Biochemist: The target is ATP synthase subunit delta from Jeotgalibaca porci, with this sequence: MDQLENRYANALLELSEENGTLKEDVAQVARVRDALSERDVEQFLIHPHIANAKKQALLKTTFADQVSEQLMGLLFLMFDKQREQAIIPALNAFIDAANQKLGIVEARVVSAKELTEQELSHIHSILKKRLNKTVPIQTVVDPDVLGGFYILVDGQVFDGTLRTELLRMKERLKRGGAMDASKS

The starting design is a 64-residue minibinder: GLREELREIEEKLPRLARKMAALVAAGASRKNRTAYRLFSTIYDFNVVQREKVKVEIKRVEALQ

Folding the sequences together gives this model.
Amino acid sequence: MDQLENRYANALLELSEENGTLKEDVAQVARVRDALSERDVEQFLIHPHIANAKKQALLKTTFADQVSEQLMGLLFLMFDKQREQAIIPALNAFIDAANQKLGIVEARVVSAKELTEQELSHIHSILKKRLNKTVPIQTVVDPDVLGGFYILVDGQVFDGTLRTELLRMKERLKRGGAMDASKS
Amino acid sequence: GLREELREIEEKLPRLARKMAALVAAGASRKNRTAYRLFSTIYDFNVVQREKVKVEIKRVEALQ
Repeated sequence: MDQLENRYANALLELSEENGTLKEDVAQVARVRDALSERDVEQFLIHPHIANAKKQALLKTTFADQVSEQLMGLLFLMFDKQREQAIIPALNAFIDAANQKLGIVEARVVSAKELTEQELSHIHSILKKRLNKTVPIQTVVDPDVLGGFYILVDGQVFDGTLRTELLRMKERLKRGGAMDASKS
Repeated sequence: GLREELREIEEKLPRLARKMAALVAAGASRKNRTAYRLFSTIYDFNVVQREKVKVEIKRVEALQ
């Protein structure tokens, strides 16, 4: 992971951890990332013939009271190094790394049919217990999934559909997972 | 070239103006104010750039 965007993201992450503001900084960076990802804005930032002073003025006018000096300083440094194209990737890399440290793990649930709110809540509960982390869930409908769902976390497929997890839980209870040590 | 650059600017300005008008119509929020500031600043830059490109076109064509 020696990509340029990761170096900038790690520098910002270290500052956020030193300041004890990681959670607040993630929210701030996400808002900036979303605002700067608009096509006309991104094209302005990466345009080779626009002076750094103009790019800096855009950010100051827009965000002066909304972003930390650390984030603003990083963006200005990237302008000085002619690395504007790495700005959005660096913000995304920071958000990903910060989420990992905050105990946030994104999960993708791939199911044959759109999940009901109740089913989604149940899956969320199972994932939270299993991972012991905050797990925001994205859903994807794939008609080729047979009779259940698959969960992807960090590119790994968890073994089990919702039905399988319920059957496993039930089997553990019967075999003494929740029974006392006397076991029959 | 310069004429291509001018054409691109002339296409951007109405688009930015429509985006700003839509944000005004959508009402006040932090997100809408942020987006409005971004587009307004970029709009003003392109107005200045349009005039610079027009002057440069005249200068180059006077030398031909």

How does it sit on the target?

Structural biologist: Mainly through its second helix, where Leu38, Phe39, Ile42 and Phe45 cover a largely hydrophobic surface that includes target Val41, Phe44 and Leu58. From the binder's first helix, Arg15 and Lys19 reach an acidic patch formed by target Glu38 and Asp40. All structures and outcomes here are computed predictions, not measurements.

Biochemist: What does L38M do in the binder's second helix?

Structural biologist: It ranks worse than the start. Leu38 nestles among target Ala35, Val41, Leu58 and Thr62, whereas the methionine variant cannot be placed reliably. Methionine is also hydrophobic, so leucine's shape probably matters.

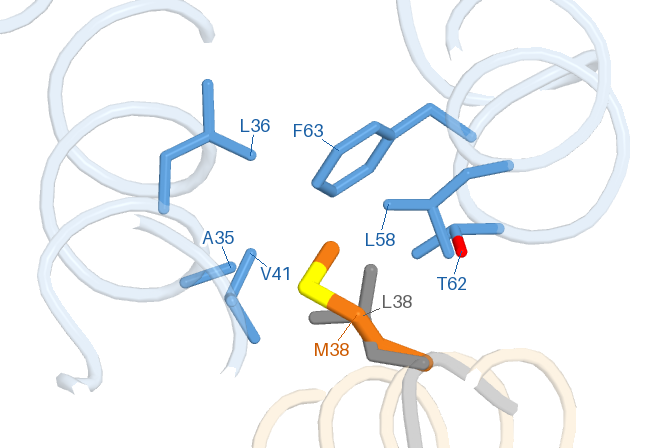
L38M beside target Ala35, Val41, Leu58 and Thr62, with the old side chain gray, the new one orange and target residues blue. In every panel, a dashed line is a polar contact in that particular model; the description keeps to bonds found in a majority of the models.

Biochemist: And F45W, further along that helix?

Structural biologist: The ranking is about the same. Tryptophan lies against target Phe44, Ile50 and Lys54 just as phenylalanine does, so the larger ring finds no new partner. The start remains the working design.

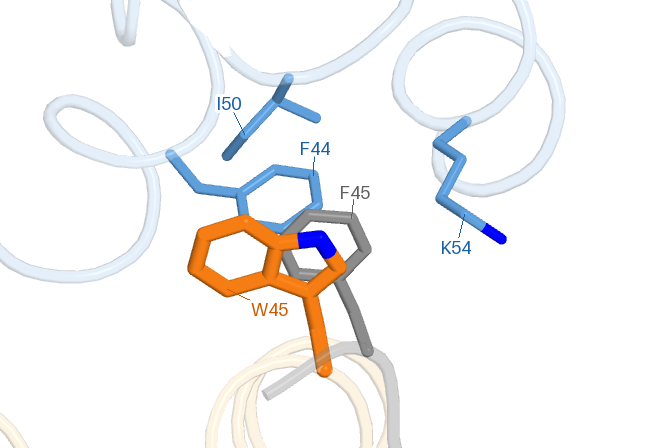
F45W with target Phe44, Ile50 and Lys54.

Biochemist: What about F45Y?

Structural biologist: Predicted binding is stronger, and Tyr45 enters the working design. It keeps phenylalanine's contacts with target Phe44, Ile50 and Lys54. The added hydroxyl may suit a partly exposed position, but the contacts alone don't explain the gain.

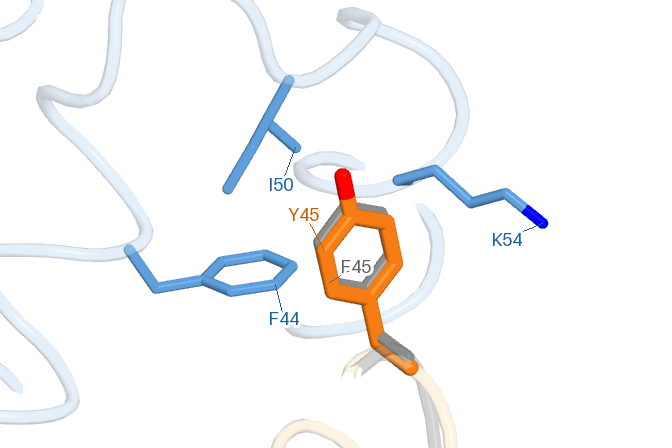
F45Y beside target Phe44, Ile50 and Lys54.

Biochemist: How does I42N fare, one helical turn earlier?

Structural biologist: Far worse than the working design. Ile42 rests against target Val41 and Phe44, and with asparagine the binder has no dependable placement. A polar amide is probably costly to bury against side chains that cannot hydrogen-bond with it.

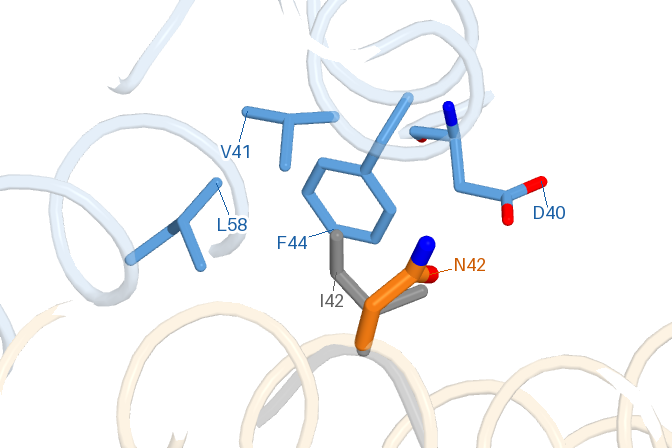
I42N laid onto the earlier design's pose, near target Val41, Phe44 and Leu58.

Biochemist: What happens with F39V?

Structural biologist: Predicted binding weakens. The binder's Phe39 spans target Glu38 and Val41, while valine makes no lasting contact, apparently being too short. Further along the helix, Tyr45 also loses its packing against target Lys54.

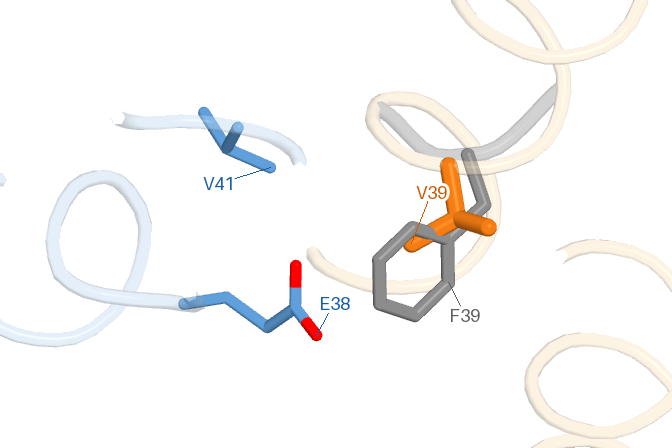
F39V with target Glu38 and Val41.

Biochemist: And R15V, in the first helix?

Structural biologist: That variant ranks worse. Arg15 forms a salt bridge with target Asp40, which valine only grazes. Losing both reach and positive charge beside an acidic residue is the likely cost.

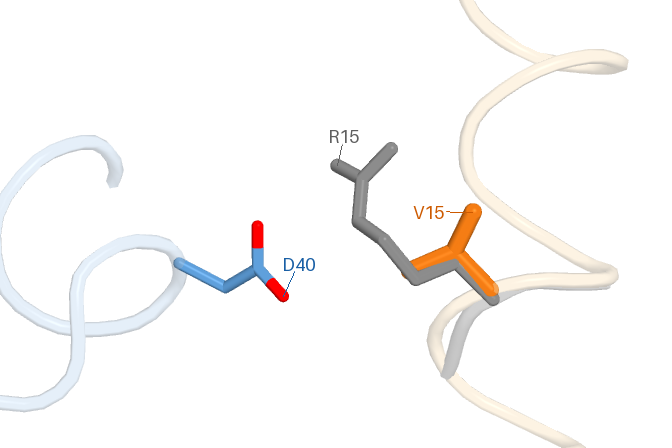
R15V beside target Asp40.

Biochemist: Back in the second helix, what does F39Y do?

Structural biologist: It weakens predicted binding, so Phe39 stays. Tyrosine still leans on target Glu38 and adds a hydrogen bond to it, but gives up target Val41. That hydrophobic contact seems worth more than the new bond, which must compete with water.

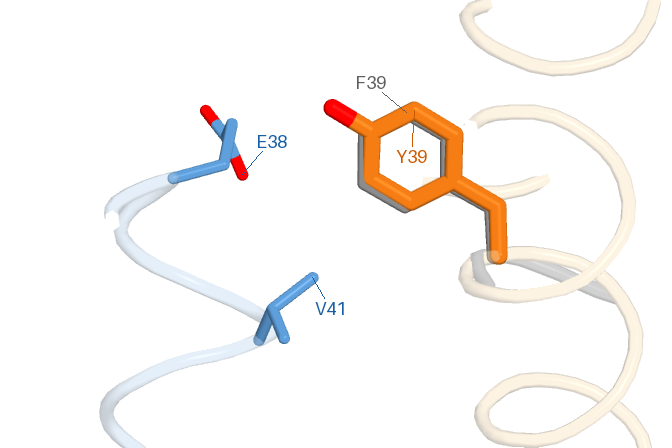
F39Y near target Glu38 and Val41.

Biochemist: How about L38T?

Structural biologist: It ranks far worse. Where leucine fits between target Ala35, Val41, Leu58 and Thr62, threonine leaves the binder's position uncertain. It is shorter, more polar and less favorable in a helix, and any of these could contribute.

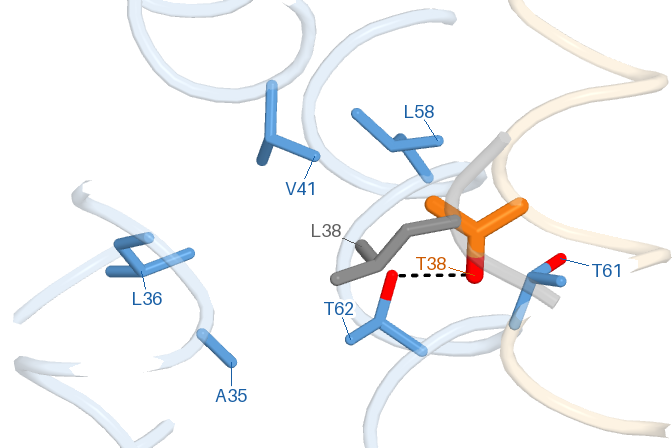
L38T among target Ala35, Val41, Leu58 and Thr62.

Biochemist: And the replacement Y45L?

Structural biologist: Predicted binding is much weaker. The tyrosine ring meets target Phe44, Ile50 and Lys54, but leucine yields no convincing bound arrangement. Since phenylalanine and tryptophan also hold those contacts, this site appears to need a broad aromatic face.

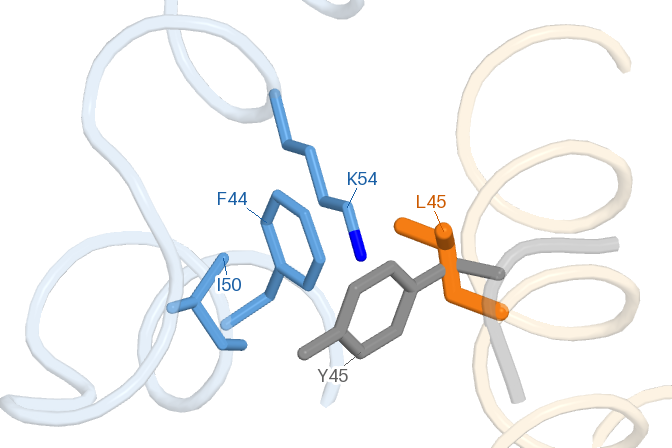
Y45L with target Phe44, Ile50 and Lys54.

Biochemist: What comes of A35M, in the binder's second helix?

Structural biologist: This variant ranks far better and becomes the working design. The binder's Ala35 has no consistent contact, whereas methionine reaches the target's Ala35 and Glu38. Its long, flexible side chain plausibly fills unused space and extends the packed surface beside binder Leu38.

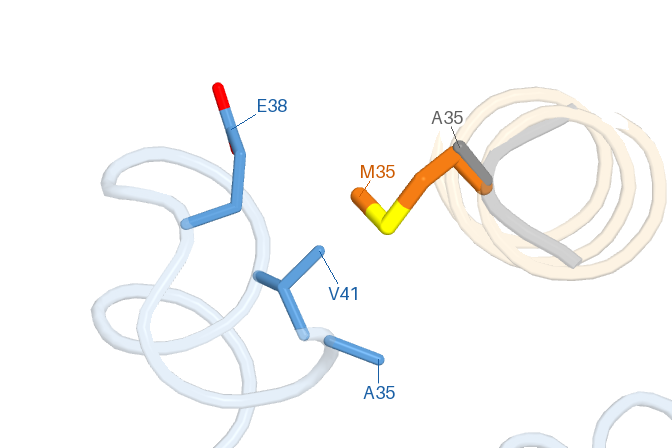
A35M near target Ala35, Glu38 and Val41.

Biochemist: What does F39P do on that background?

Structural biologist: Predicted binding becomes far weaker. Phe39 covers target Glu38 and Val41, and the proline variant has no trustworthy fit. Besides removing the ring, proline lacks the backbone NH needed for helical hydrogen bonding, so it may distort the main contact helix.

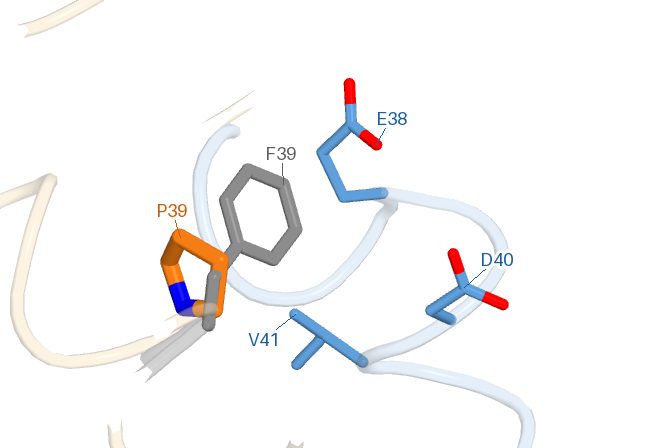
F39P beside target Glu38, Asp40 and Val41.

Biochemist: And M35V?

Structural biologist: It ranks far worse, so Met35 is kept. Valine still touches target Ala35 and Glu38, but binder Lys19 loses its salt bridge to target Glu38, and binder Arg37 loses a hydrogen bond to the backbone of target Thr62. The short, branched side chain may shift how the whole binder sits.

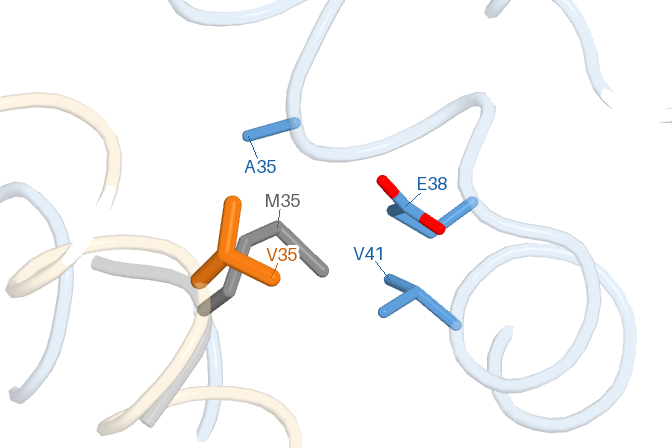
M35V with target Ala35, Glu38 and Val41.

Biochemist: How does K12L fare, in the first helix?

Structural biologist: It strengthens predicted binding and is carried forward. Lys12 has no stable partner on the target, while leucine settles against target Asp40. A positive charge near an acidic patch seems to offer little unless it pairs up, and leucine may help through packing or by favoring the helix.

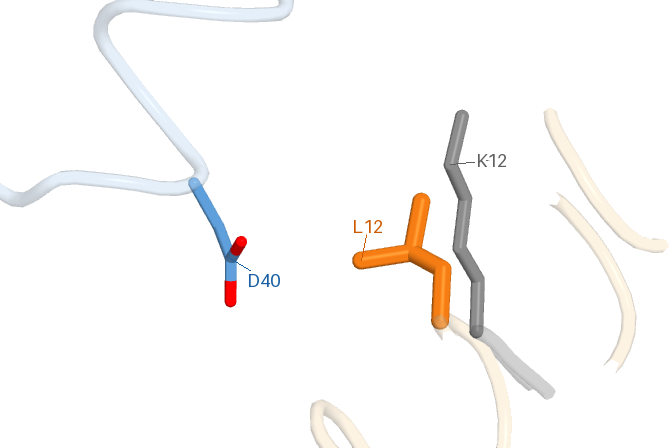
K12L beside target Asp40.

Biochemist: What about R37K, in the second helix?

Structural biologist: Predicted binding is essentially unchanged, and Arg37 stays. Arginine lies against target Thr62, hydrogen-bonds to its backbone and forms a salt bridge with target Asp65. Lysine keeps only the packing, which suggests those polar links add little overall.

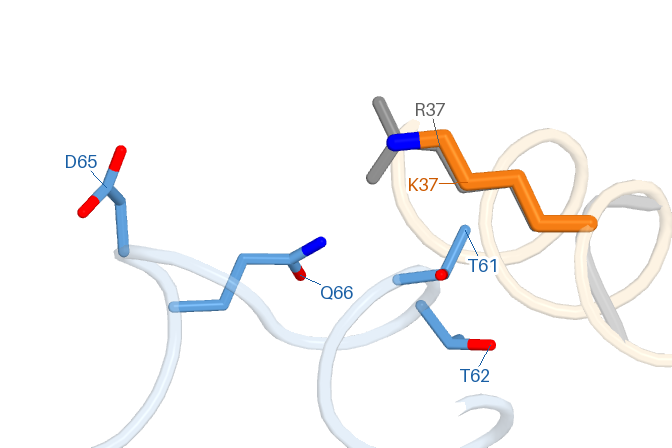
R37K near target Thr61, Thr62, Asp65 and Gln66.

Biochemist: And L13I, in the first helix?

Structural biologist: It ranks about level with the working design, which keeps Leu13. Neither side chain engages the target steadily, so exchanging similar hydrophobic residues presumably leaves the interface undisturbed.

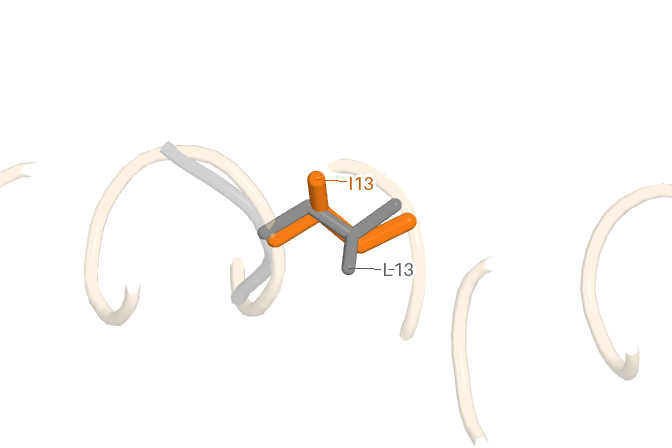
L13I, with no target residue close enough to be drawn.

Biochemist: What is the effect of L38K?

Structural biologist: Much weaker predicted binding. In the working design, Leu38 is surrounded by target Ala35, Val41, Leu58, Thr62 and Phe63. With lysine no reliable complex emerges, probably because its charge would be buried in a mostly nonpolar pocket.

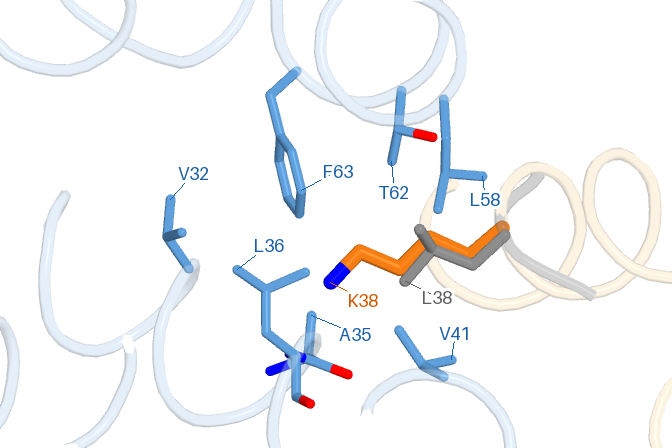
L38K laid onto the earlier design's pose, among target Ala35, Val41, Leu58, Thr62 and Phe63.

Biochemist: And K19L, in the first helix?

Structural biologist: The variant ranks worse. Lys19 forms salt bridges with target Glu38 and Asp40, whereas leucine merely brushes Asp40. Binder Thr34 also loses a hydrogen bond to target Gln66, and binder Arg15 ends up near the similarly charged target Arg39. Unlike the binder's former Lys12, this lysine has charge partners, which likely explains why the same replacement fares differently.

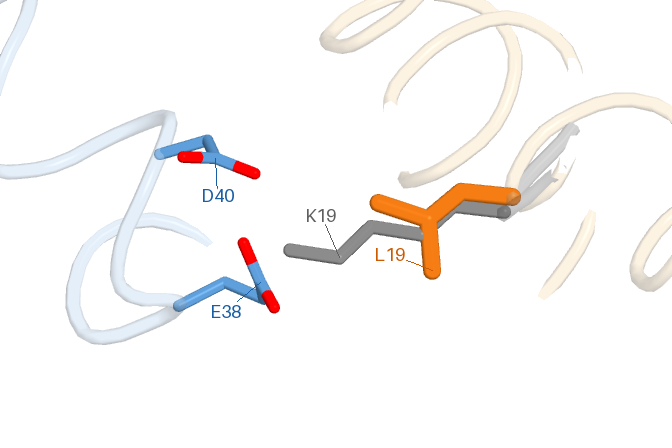
K19L with target Glu38 and Asp40.

Biochemist: Which design ranks best overall?

Structural biologist: The one carrying K12L+A35M+F45Y. It ranks far better than the start, and its interface is confidently predicted. Its sequence is: GLREELREIEELLPRLARKMAALVAAGASRKNRTMYRLFSTIYDYNVVQREKVKVEIKRVEALQ

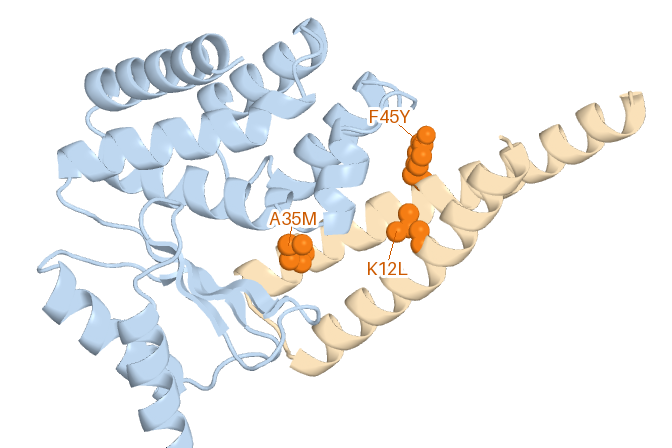
The whole final complex, with the target pale blue, the binder pale orange and the side chains changed by K12L+A35M+F45Y as orange spheres.

Biochemist: So what does this target want from a binder?

Structural biologist: The predictions favor a helix with a closely fitted hydrophobic face. On the binder, that means Leu38 in the pocket around target Val41 and Leu58, Phe39 reaching target Val41, and Ile42 against target Phe44. At one end, binder position 35 does best with a long methionine over target Ala35 and Glu38. At the other, position 45 needs an aromatic ring, preferably tyrosine, against target Phe44, Ile50 and Lys54.

On the binder's first helix, they favor positive Arg15 and Lys19 facing the acidic patch of target Glu38 and Asp40, with Leu12 packing alongside. Binder positions 13 and 37 tolerate the conservative replacements tried.

They disfavor polar or charged side chains at binder positions 38 and 42, proline within the contact helix, and shorter side chains at 35, 39 or 45. They also weigh against removing the first helix's salt bridges, or trading the contact with target Val41 for a hydrogen bond at binder position 39.